A valine at the very end of the target chain is the most distinctive residue of this site, lying amid side chains from the framework and all three binding loops of a nanobody (VHH). The target is small ribosomal subunit protein uS17 from Desulfosudis oleivorans. All structures here are predicted, and every effect comes from comparing computed interfaces, not from measurement.

Target sequence: MKTRGLKRQFEGTVVSDKMDKTVIVAVERLVKHQEYKKYVRRTAKFAAHDEQNQCAVGDKVIITESRPLSRTKHWRVVNVVEKAV

Starting nanobody: EVQLVESGGGLVQAGGSLRLSCAASGRTSNLLNMGWFRQAPGKERTFVARINFRRGRIYYADSVKGRFTISRDNAKNTVYLQMNSLKPEDTAIYYCAALVALEEYVYKRYWGQGTQVTVSS

Structure prediction before any mutation:
């Protein structure tokens, strides 16, 4: 079986669709705080390319690493998992 | 805070057409998207079509692409679903939905009460 390479994929929620062919995707993670042994929520935002302008705010999407598509975009939308509306 | 009222459902023969309407009222200033979902008997509610209010972007489920058209009255918070070439499998309760921004990164989805569409063979 061939490896899938070094590209990572995340599932996140679209939080901005204001730009042409670009969405901002928020990815949440629960990270265990070592000292308190409690989970805390961490959110990271990624600019992802949406070639077909198919995403809208609220959608759940999968994004993957890609070659830089612009100065700020190193991710692209692979799939819209769930449409909010 | 947002109320959605659907209209236009009914009984139609296969191959026919219907036009659904959905009017949004209440606190609509942060309205982001409006669209349609449907629920067939014994099935889960599924996406049909949507329109984004900022840029007018439109998206259809594959099962209705080419047969259904969503549109918006720019002077009103009203969307329409023109349904052509209807099939018995389009039989469902059609729900209008709206997505509203409550604050940064916090959104709420509102539903209408639904309108029945029945397509007889």
């Amino acid at each position: 079986m061939k490896t899938r390479g070094l590209k990572r994929q995340f599932e996140g929620t679209v939080v901005s669709d204001k730009m042409d062919k670009t969405v901002i995707v928020a990815v949440e993670r629960l990270v265990k705080h070592q000292e308190y042994k409690k989970y805390v929520r961490r959110t990271a935002k990624f600019a992802a390319h949406d070639e077909q302008n198919q995403c809208a705010v609220g959608d759940k999407v999968i994004i993957t690493e890609s070659r830089p598509l612009s100065r700020t975009k190193h991710w692209r939308v692979v799939n819209v998992v769930e449409k909010a509306v | 805070e947002v109320q959605l009222v659907e209209s236009g459902g009914g009984l139609v023969q296969a191959g026919g057409s219907l036009r659904l309407s959905c009017a949004a009222s209440g606190r609509t200033s942060n309205l982001l998207n409006m669209g349609w979902f449907r629920q067939a008997p014994g099935k889960e509610r599924t996406f049909v079509a949507r329109i984004n209010f900022r840029r007018g972007r439109i998206y259809y489920a594959d099962s209705v692409k080419g047969r259904f058209t969503i549109s918006r009255d720019n002077a009103k918070n009203t969307v329409y679903l023109q349904m052509n070439s209807l099939k018995p499998e389009d039989t469902a309760i059609y729900y209008c939905a709206a997505l509203v921004a409550l604050e940064e990164y916090v959104y709420k989805r509102y539903w209408g009460q639904g309108t029945q569409v029945t397509v007889s063979s």

Numbering is sequential along each chain and follows no antibody scheme. The terminal valine, Val85, forms a tail with Lys83 and Ala84. Nearby on the target are a charged loop from Asp17 to Lys21, a loop from Asn53 to Val57, and a strand surface around Val15. The nanobody meets both loops with CDR2 and the strands with CDR3. Each candidate is compared with the baseline, the best design so far, which at first is the starting nanobody.

G35L/R50S makes the modelled interaction far weaker and is discarded. In the baseline, Arg50 of CDR2 forms a salt bridge with target Asp59 and hydrogen bonds to the backbone of target Gln54 and Val85. Serine is probably too short to do this, and leucine may crowd the tail, which Gly35 of CDR1 only grazes. No reliable pose emerges to check either idea.

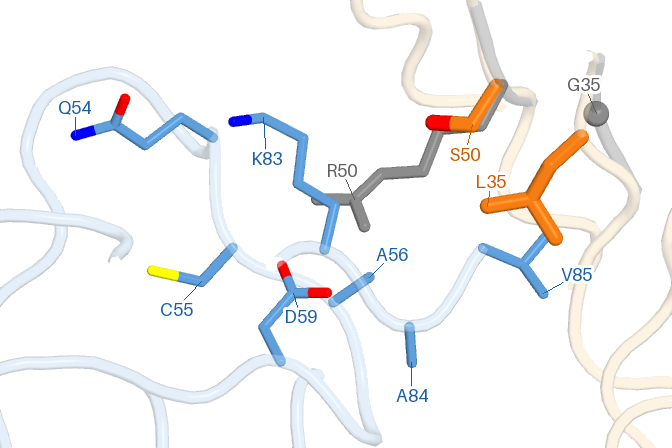
G35L/R50S overlaid on the baseline pose near target Gln54, Asp59 and Val85, with old side chains gray, new ones orange and target residues blue. Each close-up shows one of several predicted models, with close polar atoms joined by dashes; the description keeps to bonds found in a majority of the models.

With N33Q/N52R, the modelled interaction is essentially unchanged, so the baseline stays. Gln33 in CDR1 keeps the contact with target Val85 and adds a hydrogen bond to the target's Val57 backbone. In CDR2, Arg52 turns a hydrogen bond with target Asp17 into a salt bridge and reaches target Cys55 and Ala56. The contacts do not explain why these additions bring no gain.

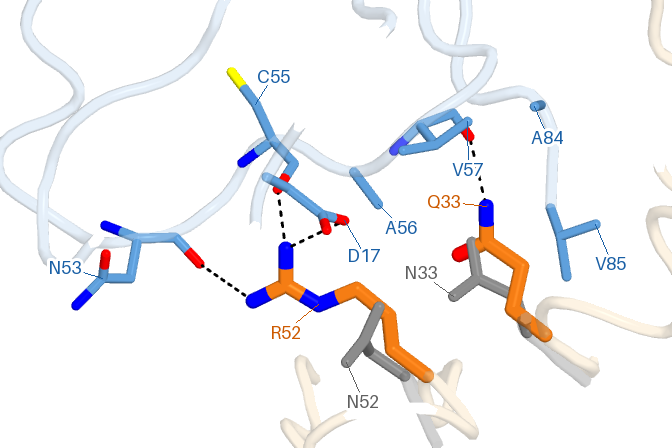
N33Q/N52R beside target Asp17, Cys55, Val57 and Val85.

R50H/R109N weakens the modelled interaction sharply and is dropped. The nanobody can no longer be placed with confidence. Both arginines hold the target's tail in the baseline, with Arg109 of CDR3 bonding to the backbone of target Ala84 and resting on Val85. The shorter, largely neutral replacements presumably lack their reach.

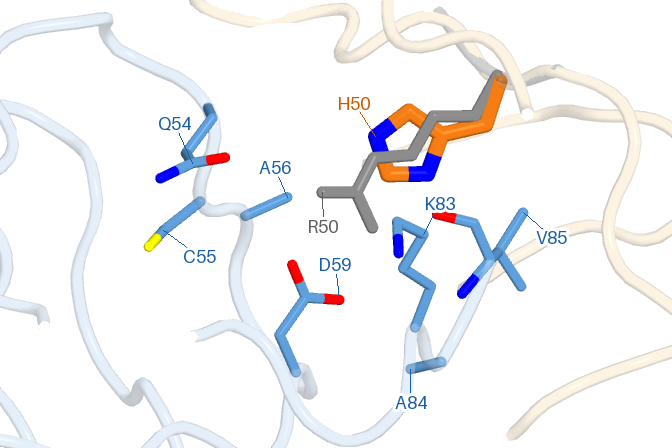
R50H overlaid on the baseline pose near target Gln54, Asp59 and Val85.

Under R54W/Y105W the modelled interaction gets weaker, and neither substitution is kept. Trp54 in CDR2 still lies against target Lys18 but gives up arginine's salt bridge to target Asp17. Trp105 in CDR3 spreads onto target Ala26 and Thr43 while losing tyrosine's hydrogen bond to target Lys45. The wider packing apparently does not repay the polar losses.

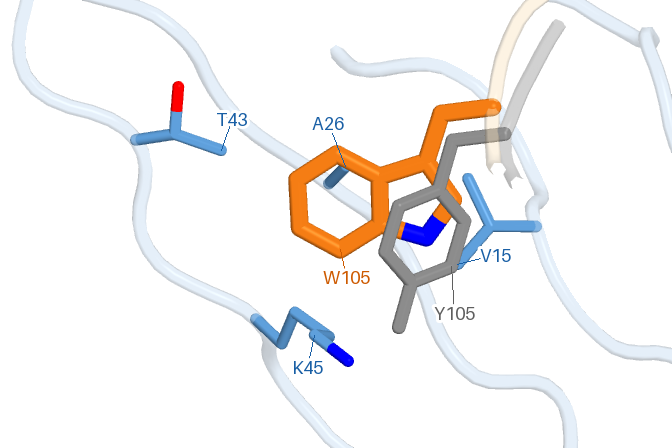
Y105W against target Val15, Ala26, Thr43 and Lys45.

The candidate N33R/Y107R gives a much weaker modelled interaction and is set aside. In the baseline, binder Asn33 touches target Val85, and Tyr107 of CDR3 covers target Val57. Charged groups may be costly beside these valines, although there is no dependable pose to show it.

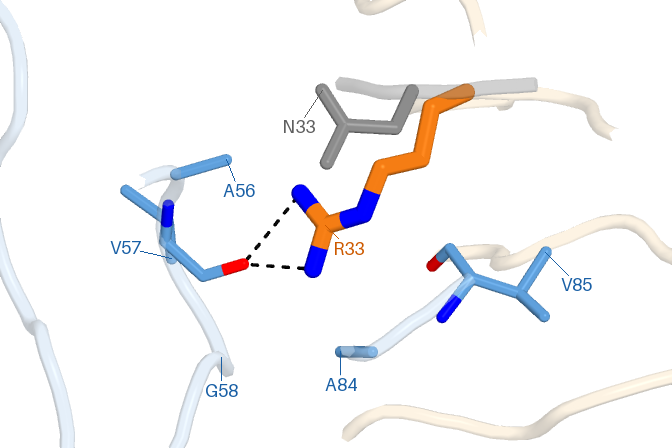
N33R near target Ala56, Val57 and Val85.

N52R/R55K/R57I, all in CDR2, makes the modelled interaction stronger and becomes the baseline. Where binder Asn52 only hydrogen bonds to target Asp17, Arg52 forms a salt bridge with it and bonds to the target backbone at Asp17, Asn53 and Cys55. Lysine at binder position 55 exchanges a backbone bond at target Lys18 for a salt bridge with target Asp20. Binder Ile57 loses arginine's hydrogen bonds but stays against target Asn53. Since N52R brings no gain alongside N33Q, its value may depend on its neighbours; removing binder Arg57 perhaps frees backbone oxygens for it.

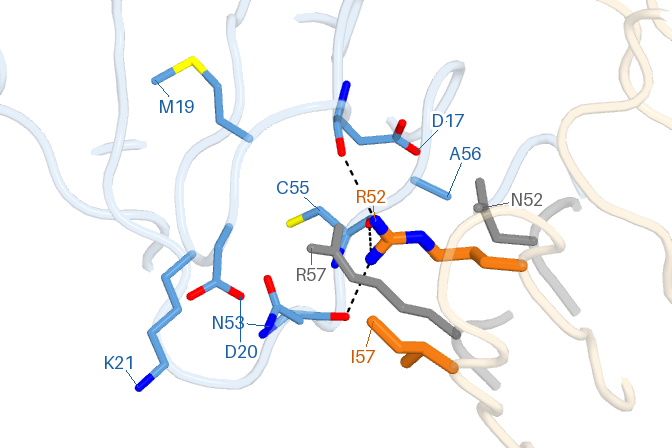
N52R and R57I among target Asp17, Met19, Asn53 and Cys55.

L99I/Y107W in CDR3 strengthens the modelled interaction, and both substitutions are carried forward. Binder Ile99 touches target Val57 and Val85, as leucine does. Binder Trp107 retains tyrosine's contacts with target Val57 and Gly58 and extends to Thr13, while binder Tyr105 gains target Ile24. A broad indole plausibly suits the flat surface at a glycine, though the two substitutions are not tested separately.

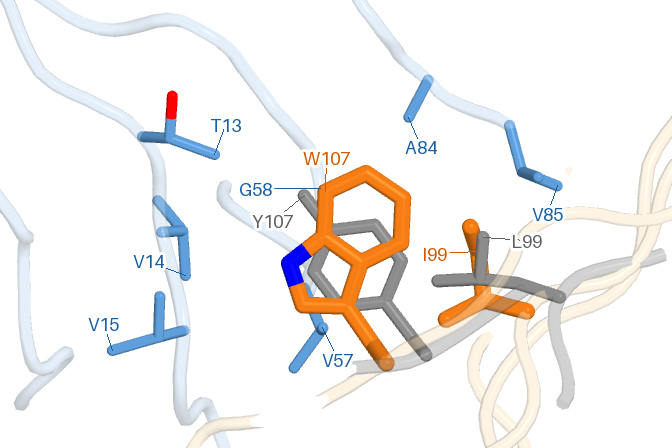
L99I/Y107W against target Thr13, Val57, Gly58 and Val85.

The modelled interaction gets weaker with I99V/W107F/R109I, leaving the baseline in place. Binder Val99 no longer reaches target Val85, and binder Ile109 touches the tail without arginine's hydrogen bond to the Ala84 backbone. Binder Arg50 also loses target Lys83. Because Phe107 in CDR3 keeps tryptophan's partners, a looser hold on the tail seems the likelier cause.

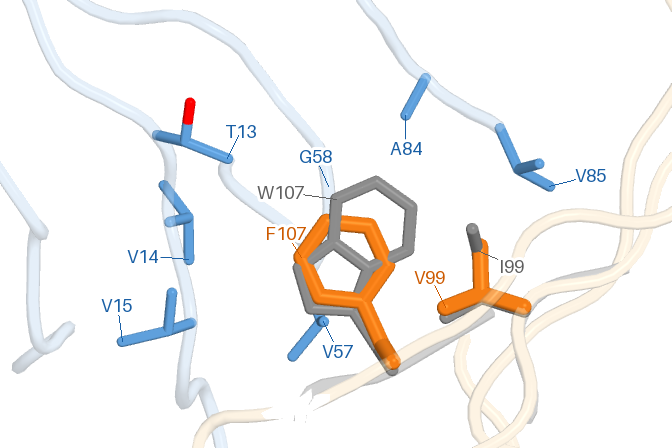
I99V and W107F near target Thr13, Val57, Gly58 and Val85.

R50Y/R54D/Y105V leaves the modelled interaction far weaker and is not retained. With no trustworthy pose, the explanation rests on what is removed: the salt bridges from binder Arg50 and Arg54 to target Asp59 and Asp17, and the ring covering target Val15, Ser16, Ile24 and Lys45. The new aspartate may also repel target Asp17.

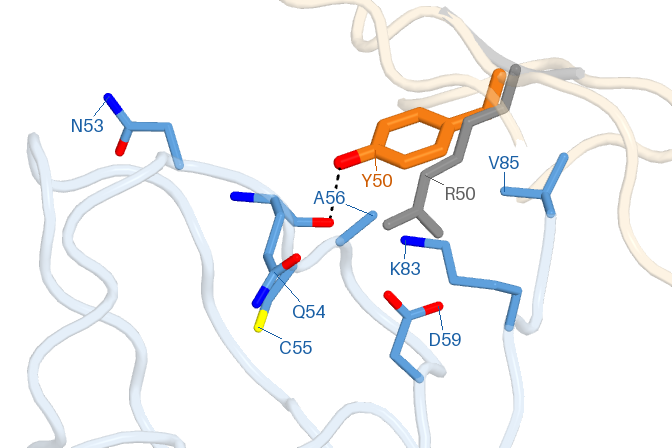
R50Y near target Gln54, Asp59, Lys83 and Val85.

For Y59R/Y105R the result is a weaker modelled interaction, and the baseline holds. Arg59 in CDR2 moves tyrosine's backbone hydrogen bond from target Gln54 to target Gln52, and binder Arg52 loses its bond to target Asn53. Binder Arg105 still touches target Val15 and Ile24 but brings a positive charge close to target Lys45, which is probably unfavourable.

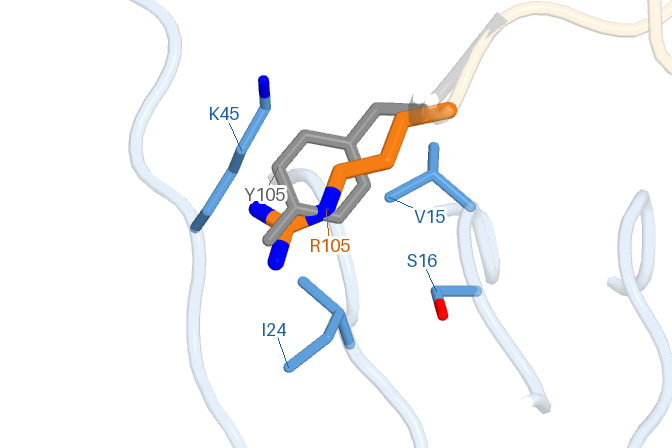
Y105R beside target Val15, Ser16, Ile24 and Lys45.

R52W/Y59K/Y105N greatly weakens the modelled interaction and is rejected. Its placement on the target is uncertain, so the reasons are inferred. Tryptophan cannot reproduce the salt bridge from binder Arg52 to target Asp17, and the other substitutions remove rings that lie on target Gln54 and the strand surface.

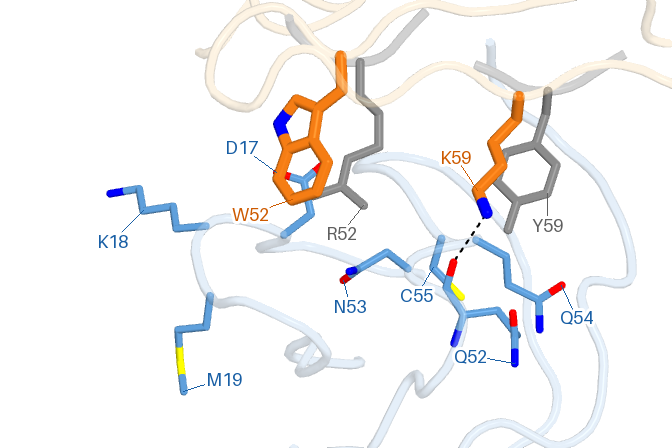
R52W and Y59K near target Asp17, Asn53, Gln54 and Cys55.

With Y59Q/A97G the modelled interaction gets stronger, giving a new baseline. Binder Gln59 keeps the hydrogen bond to the target's Gln54 backbone without tyrosine's packing, and position 97 of CDR3 hardly meets target Val85 before or after. Elsewhere, binder Asn33 gains a bond to the Val85 backbone, and binder Lys55 leaves target Asp20 to bond with target Asn53 and the Asp17 backbone. Binder Phe47 and Ile57 lose contact with target Val85 and Asn53, respectively. A small resettling of the interface may account for the gain, but neither substitution can be credited alone.

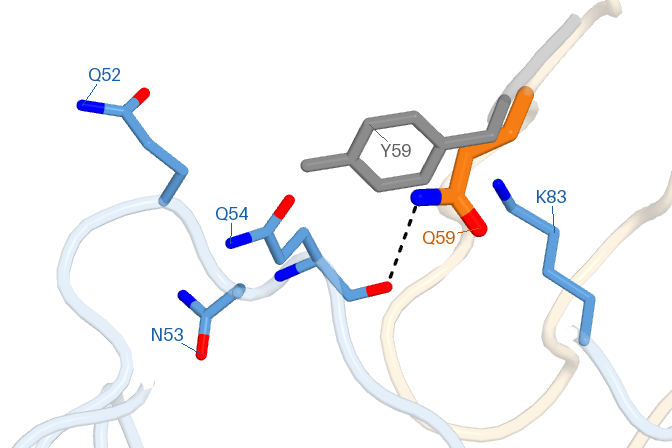
Y59Q beside target Gln52, Asn53, Gln54 and Lys83.

G35F/G97D produces a far weaker modelled interaction, so both glycines stay. Each only skims target Val85 in the baseline. Binder Phe35 now touches target Ala84, while binder Asp97 finds no lasting partner. Binder Asn33, Phe37 and Arg50 all lose contacts with the tail, suggesting that added bulk or charge displaces it.

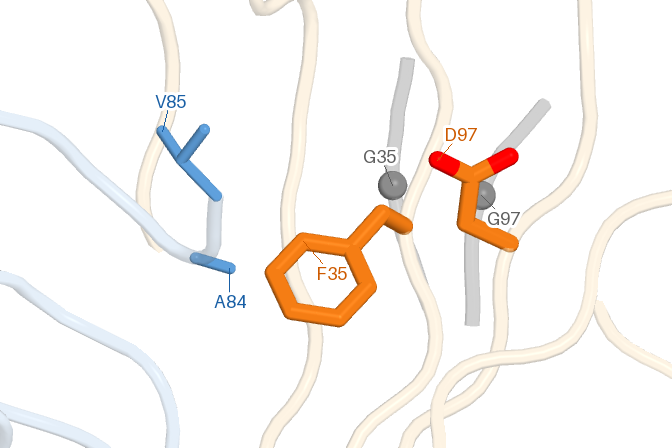
G35F/G97D next to target Ala84 and Val85.

After R52W/K55T/Q59Y the modelled interaction is much weaker, and the candidate is dropped. The prediction settles on no convincing arrangement. Tyrosine at binder position 59 is compatible with earlier baselines, so suspicion falls mainly on the loss of binder Arg52 and Lys55, which both link the target's Asp17 and Asn53 loops.

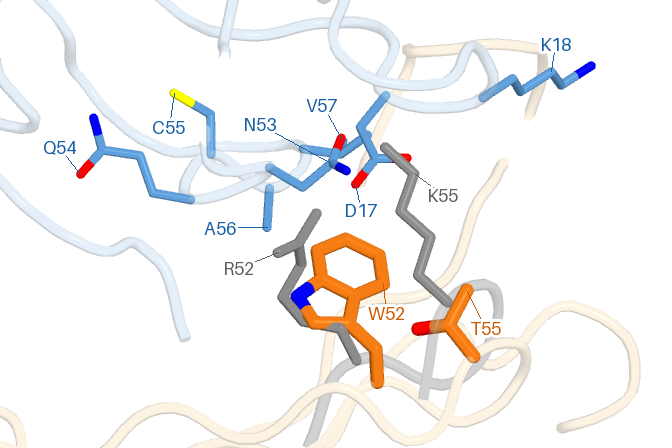
R52W and K55T overlaid on the baseline pose near target Asp17, Asn53 and Cys55.

M34Y/K55V/I99W weakens the modelled interaction severely and is not adopted. Binder Val55 touches target Asp20 but lacks lysine's hydrogen bonds. Binder Trp99 meets target Ala84 in place of Val57 and Val85, and Tyr34 in CDR1 makes no stable contact where methionine makes only a marginal one. Binder Asn33 and Arg50 both lose their bonds to target Val85, as though the larger rings push the tail aside.

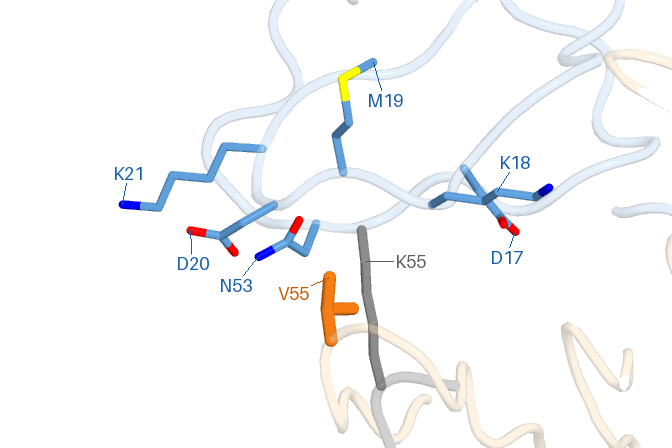
K55V beside target Asp17, Met19, Asp20 and Asn53.

The modelled interaction becomes far weaker with N33R/K55D/W107P, and the baseline stands. Binder Arg33 keeps the bond to target Val85 and adds target Ala56 and Val57. However, binder Asp55 loses lysine's partners, possibly repelled by the target's aspartates, and binder Pro107 retains only target Val57 from tryptophan's footprint. Binder Arg52 also lets go of target Asn53 and Ala56.

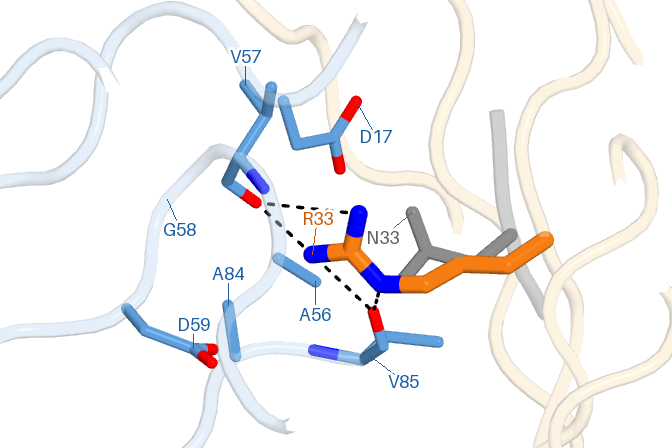
N33R among target Ala56, Val57 and Val85.

The best design overall carries N52R/R55K/R57I/Y59Q/A97G/L99I/Y107W. Its modelled interaction is far stronger than that of the starting nanobody, and its interface is predicted with confidence.

Final sequence: EVQLVESGGGLVQAGGSLRLSCAASGRTSNLLNMGWFRQAPGKERTFVARIRFRKGIIQYADSVKGRFTISRDNAKNTVYLQMNSLKPEDTAIYYCGAIVALEEYVWKRYWGQGTQVTVSS

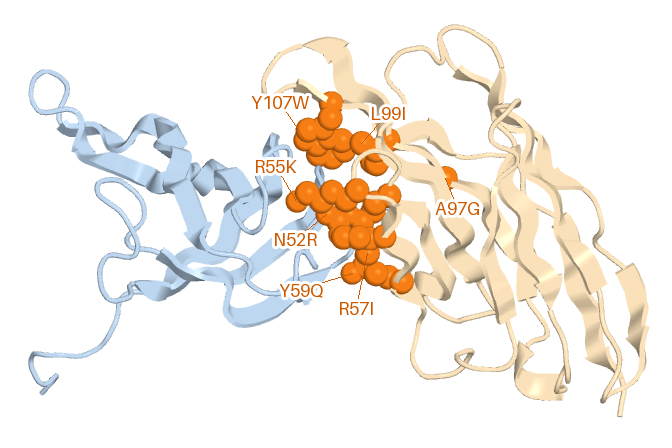
The whole final complex, with the target pale blue, the binder pale orange and the side chains that differ from the start as orange spheres.

The predictions favour a binder that offers the target's loops long, positively charged hydrogen-bond donors. In CDR2, Arg50 pairs with target Asp59, Arg52 and Arg54 pair with target Asp17, and Lys55 bonds to the loop backbone, with neutral Gln59 adding a backbone bond nearby. On the strand surface they favour aromatic rings from CDR3, with Tyr105 over target Val15 and Lys45, and Trp107 over target Thr13 and Gly58. The target's tail is best held by packing from binder Phe37 and Ile99 and backbone hydrogen bonds from binder Asn33, Arg50 and Arg109, while glycines at binder positions 35 and 97 appear to leave it room.

Because the substitutions come in groups, the role of each position remains an inference. Taken together, the predictions argue against replacing binder Arg50, putting tryptophan at binder position 52, crowding target Val85, shrinking the CDR3 rings, or placing like charges beside target Asp17 and Lys45.